A minibinder against the Acinetobacter sulfur relay protein TusB/DsrH

The starting design was a helical minibinder of 65 residues: MRKYTRKEIVKLAKVVIAFATGEEEGIEEEAEELAEEIEELQEEGVDFHYIFKSLFRNAYNYLNN

Its target was TusB/DsrH from Acinetobacter: MSNHTLYLIQSNYAATAQILEQLAQIYTPVDQIILMGEAVLQLEHSFLQNLPQIYMLENDAELLTQPLPDQVKLVNFADFADLCLGFNRCISMK

The binder lay against the target through its first and third helices. Helix 1 covered target A81, L85 and C90, while helix 3 met L8, M36 and the helical stretch from F77 to A81. The binder's N-terminal loop reached target D82. Every structure and outcome described here was computed, and none was measured. Each trial was compared with the incumbent, the best design up to that point.

1. F52Q, in helix 3, gave a much poorer predicted binder. F52 had rested against target F80 and A81, and the variant could not be placed reliably on the target. A polar amide probably suited this hydrophobic patch badly.

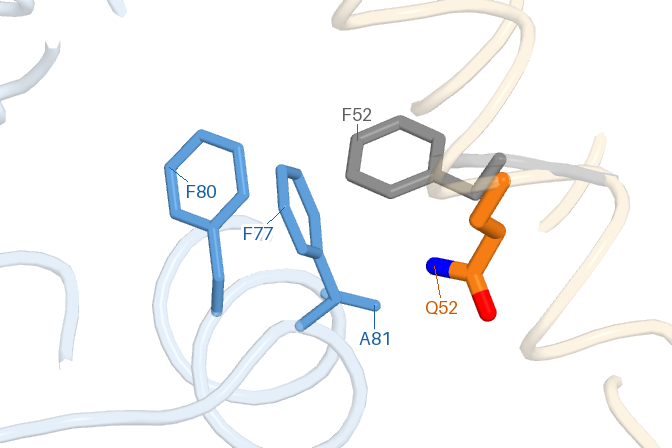
F52Q overlaid on the incumbent's pose, with the old side chain gray, the new one orange and target F77, F80 and A81 blue. In every panel, a dashed line is a polar contact in that particular model; a bond that most other predictions lack is treated as absent in the text.

2. L12F, in helix 1, was predicted to diminish binding. The leucine had sat against target A81 and L85, whereas the variant had no dependable pose. The ring may have been too bulky for the space between the helices.

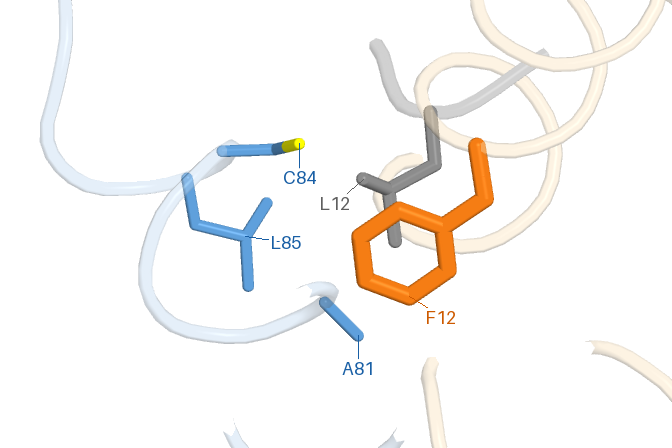
L12F beside target A81, C84 and L85.

3. K53V, in helix 3, left predicted binding about the same and was not kept. Valine touched target F77 as lysine had, suggesting that this contact needed no charge. Binder E24 lost contact with target I91 at no evident cost.

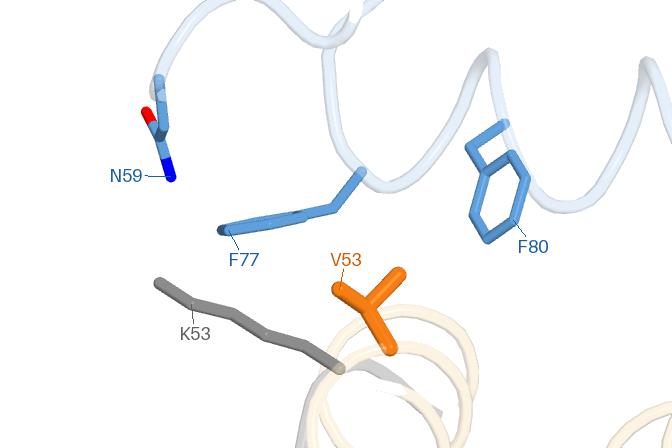
K53V with target N59, F77 and F80.

4. With E8W in helix 1, predicted binding was much weaker. E8 had lain against target L85, and no reliable pose emerged for the variant. Tryptophan might seem a natural partner for leucine, but its bulk may not have fitted here.

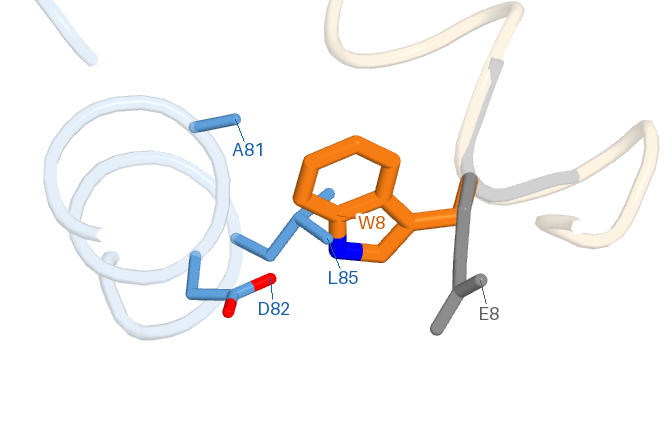
E8W overlaid on the incumbent's pose, near target A81, D82 and L85.

5. F52M and F56A, both in helix 3, together made a poorer predicted binder. F52 had covered target F80 and A81, and F56 had met L8, M36 and F80. The variant's placement was uncertain. Loss of aromatic surface was a plausible cause, though the two effects could not be separated.

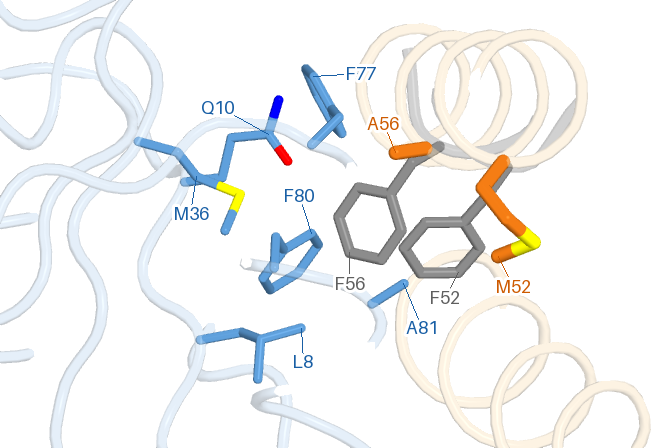
F52M and F56A overlaid on the incumbent's pose, with target L8, M36, F80 and A81.

6. R2E in the N-terminal loop and V15W in helix 1 were predicted to diminish binding sharply. R2 had formed a salt bridge with target D82, and V15 had touched target C90. The variant found no convincing pose, perhaps through charge repulsion, crowding by the indole ring, or both.

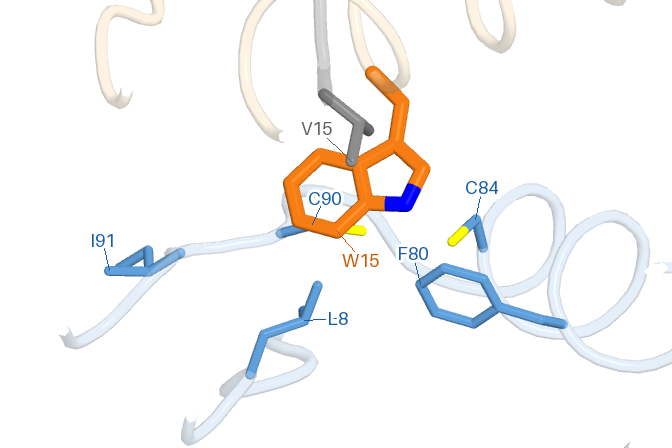
V15W among target L8, F80, C84, C90 and I91.

7. Predicted binding was weaker when the loop replacement Y4F accompanied L12F. Y4 had hydrogen-bonded to target D82 through a hydroxyl that phenylalanine lacks, and the variant could not be positioned with confidence. L12F alone had fared similarly, so the effect of Y4F remained unclear.

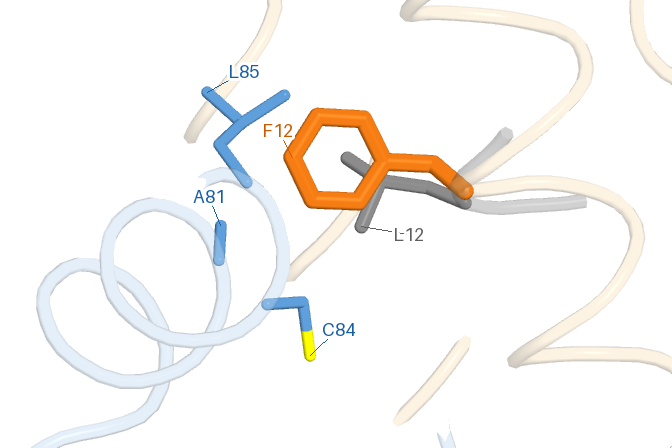
L12F facing target A81, C84 and L85.

8. K53Y made no appreciable difference to predicted binding, and the starting design remained the incumbent. Tyrosine lay against target F77, as lysine and valine had. The position appeared to tolerate quite different side chains.

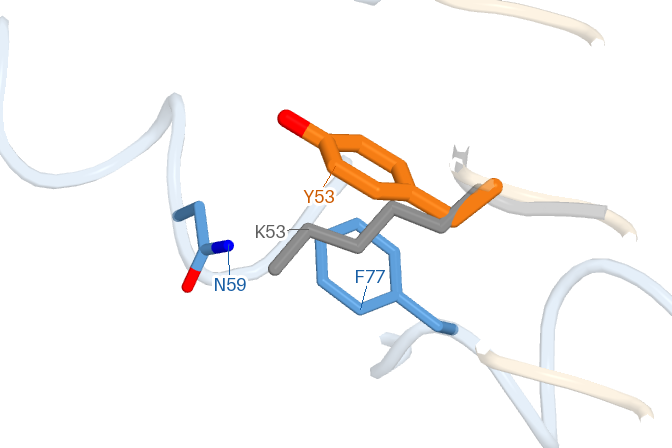
K53Y next to target N59 and F77.

9. K7E in helix 1 and F56W in helix 3 produced a much better predicted binder, and both were carried forward. W56 retained the contacts with target L8, M36 and F80 and added F77. Binder F52 also reached F77, while binder E24 left target I91. Residue 7 had no persistent target contact in either form, so fuller coverage of the hydrophobic patch by the larger ring was a plausible explanation, but neither replacement was tested alone.

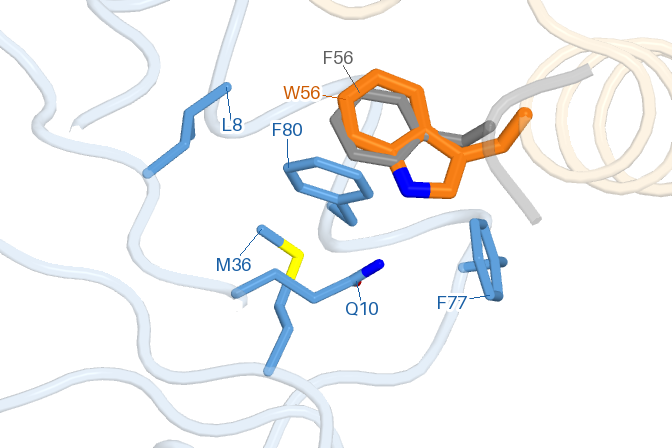
F56W with target L8, Q10, M36, F77 and F80.

10. L12F, made in the new incumbent, was predicted to diminish binding greatly. Phenylalanine touched target A81 and L85 as leucine had, and binder K11 gained a hydrogen bond to the backbone of target C84. These contacts did not explain the decline, although it agreed in direction with trial 2.

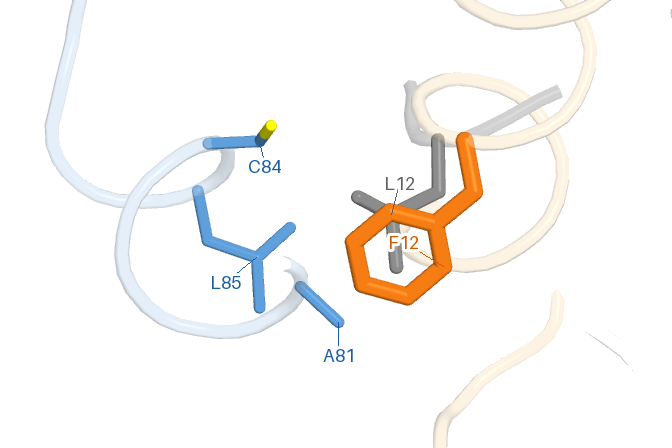
L12F alongside target A81, C84 and L85.

11. F48R, in helix 3, was predicted to boost binding greatly and entered the incumbent. F48 had only grazed target A81. Arginine lay against target A78, hydrogen-bonded to its backbone and formed a salt bridge with D82, while binder R2 lost its own bridge to that residue. Binder H49 exchanged its contact with target A78 for a hydrogen bond to the F77 backbone. Binder W56 also bonded to target Q10, and binder Y4 reached target A81. A long, cationic side chain apparently suited this acidic spot better than a little-used ring.

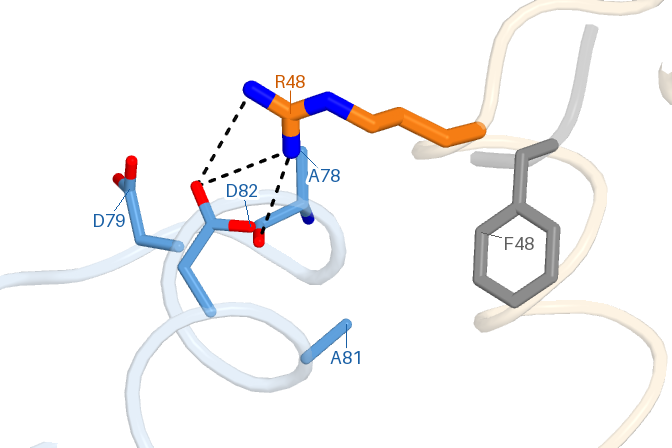
F48R near target A78, D79, A81 and D82.

12. L12I yielded a much poorer predicted binder. Isoleucine still met target A81 and L85, and binder F19 gained target M36, but binder R48 lost its hold on target A78 and H49 its bond to the target F77 backbone. Branching close to the main chain may have shifted how the helices sat.

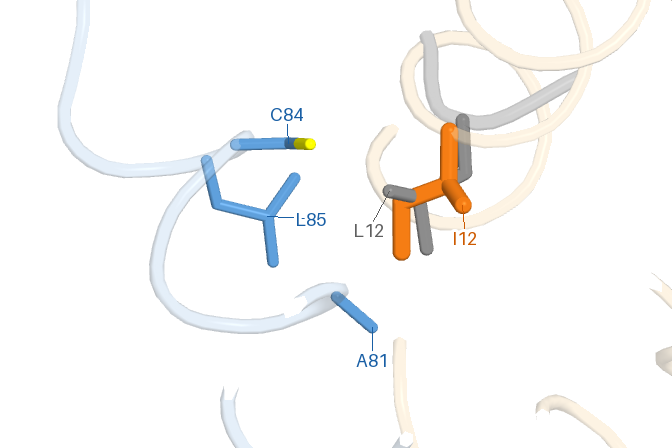
L12I beside target A81, C84 and L85.

13. After F19L in helix 1, predicted binding was much weaker. F19 had rested on target Q10, with a backbone hydrogen bond to K94. Leucine instead contacted target L8 and F80, and its backbone bonded to Q10. Binder K11 and E24 gained hydrogen bonds to the target backbone while R48 and H49 lost theirs, suggesting a rearrangement at the expense of helix 3.

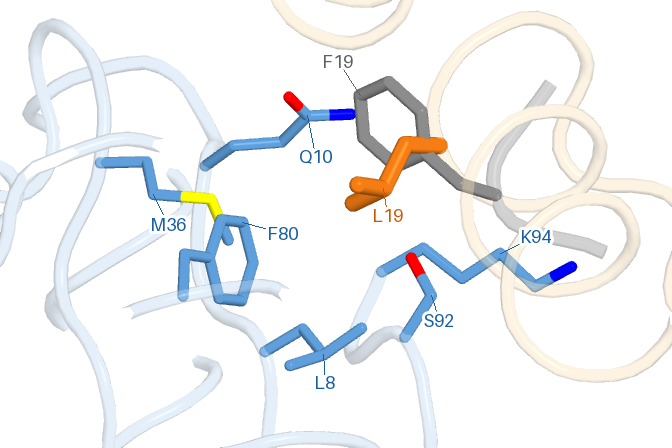
F19L among target L8, Q10, F80 and K94.

14. Combining K11W in helix 1 with H49L in helix 3 gave a much poorer predicted binder. K11 had hydrogen-bonded to the backbone of target L85 and F87, whereas tryptophan bonded to that of C84 and spread across L85, N88 and R89. L49 touched target N76, F77 and A78 but lacked the histidine's bond to F77. Added packing seemingly did not repay the lost polar contacts, though either replacement could have been responsible.

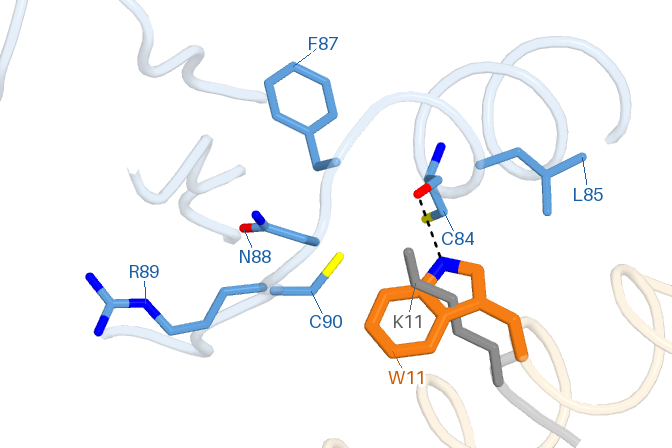
K11W with target C84, L85, F87, N88 and R89.

15. F19L together with H49Y was predicted to diminish binding. L19 again reached target L8 and F80, and Y49 lay against target N76 and F77 without the histidine's hydrogen bond. Bonds from binder K11, R48 and W56 to target L85, A78 and Q10, respectively, also disappeared. The decline was smaller than with F19L alone, so tyrosine may have compensated in part.

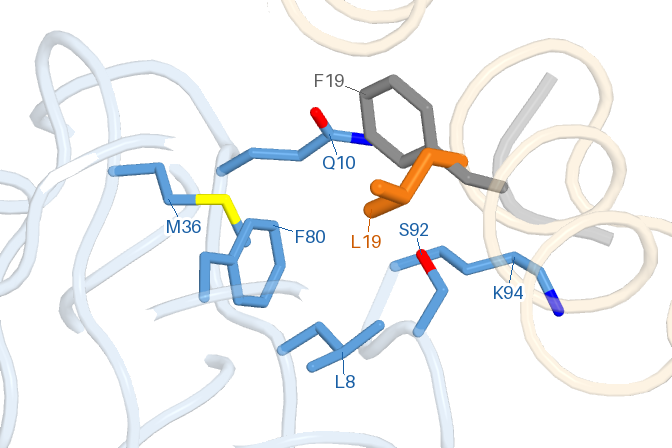
F19L near target L8, Q10, M36 and F80.

16. R48M and F52I, both in helix 3, left predicted binding much weaker. Methionine made no lasting target contact, giving up the arginine's interactions with A78 and D82. Isoleucine kept target F77 and A81 but no longer reached F80. Both losses probably mattered, in keeping with trials 1 and 11, but their shares were unknown.

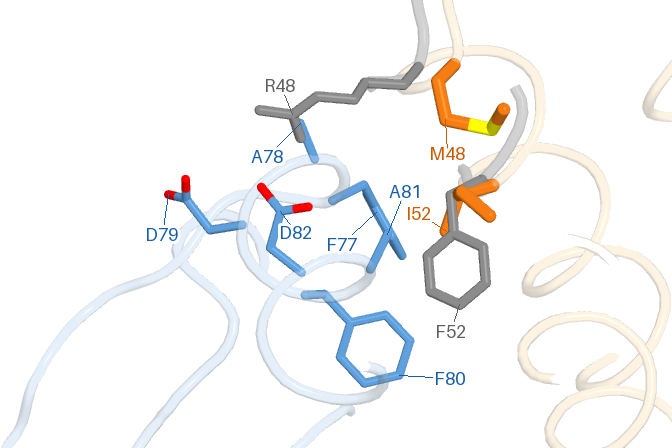
R48M and F52I with target F77, A78, F80, A81 and D82.

17. The loop replacement Y4M was predicted to diminish binding markedly. Methionine kept the contact with target L85 but lost A81 and the hydrogen bond to D82. Binder R48 also parted from target A78. The tyrosine's ring and hydroxyl may have helped to organize this region.

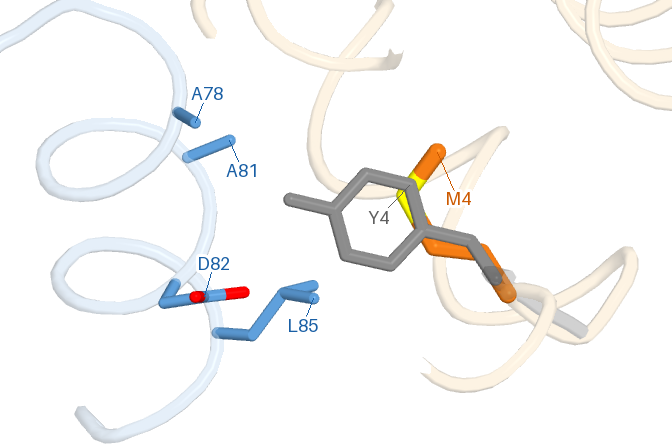
Y4M beside target A78, A81, D82 and L85.

18. H49N gave a better predicted binder and was retained. Histidine had leaned on target F77 and hydrogen-bonded to its backbone. Asparagine kept that bond, added another to the backbone of target A78 and touched N76, although binder Y4 lost contact with target A81. The compact amide probably matched the exposed backbone at the start of the target helix more closely.

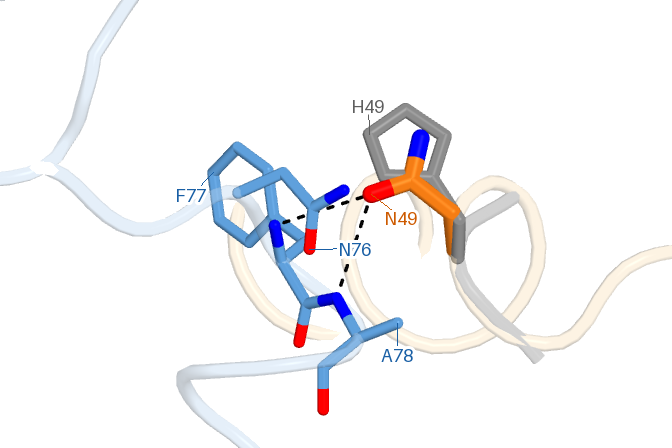
H49N with target N76, F77 and A78.

The best design overall carried K7E, F48R, H49N and F56W: MRKYTREEIVKLAKVVIAFATGEEEGIEEEAEELAEEIEELQEEGVDRNYIFKSLWRNAYNYLNN

It was a much better predicted binder than the starting design, and its interface was modelled with confidence.

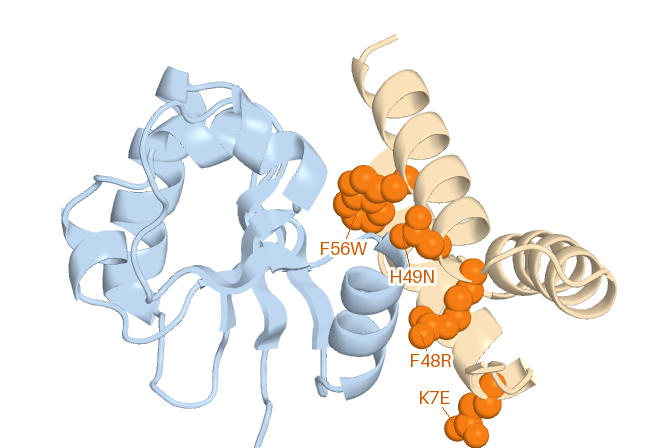
The final complex, with the target pale blue, the binder pale orange and side chains that differ from the start as orange spheres.

The predictions favored a binder with an aromatic center and polar contacts around it. In helix 3, that meant phenylalanine at 52 and tryptophan at 56 (introduced together with K7E) over target L8, M36, F77, F80 and A81. Beside them, they favored arginine at 48 to pair with target D82, and asparagine at 49 to bond to the backbone of target F77 and A78. Binder position 53 accepted lysine, valine or tyrosine about equally.

Elsewhere on the binder, the predictions favored keeping tyrosine at 4 for target D82 and L85, leucine at 12 against target A81 and L85, and phenylalanine at 19. Lysine at 11 and a small side chain at 15 also seemed worth keeping, although that evidence came only from paired replacements. The changes to avoid were tryptophan on the contact face of helix 1, an aromatic or beta-branched residue at 12, glutamine at 52, and the aliphatic replacements tried at 4 and 19.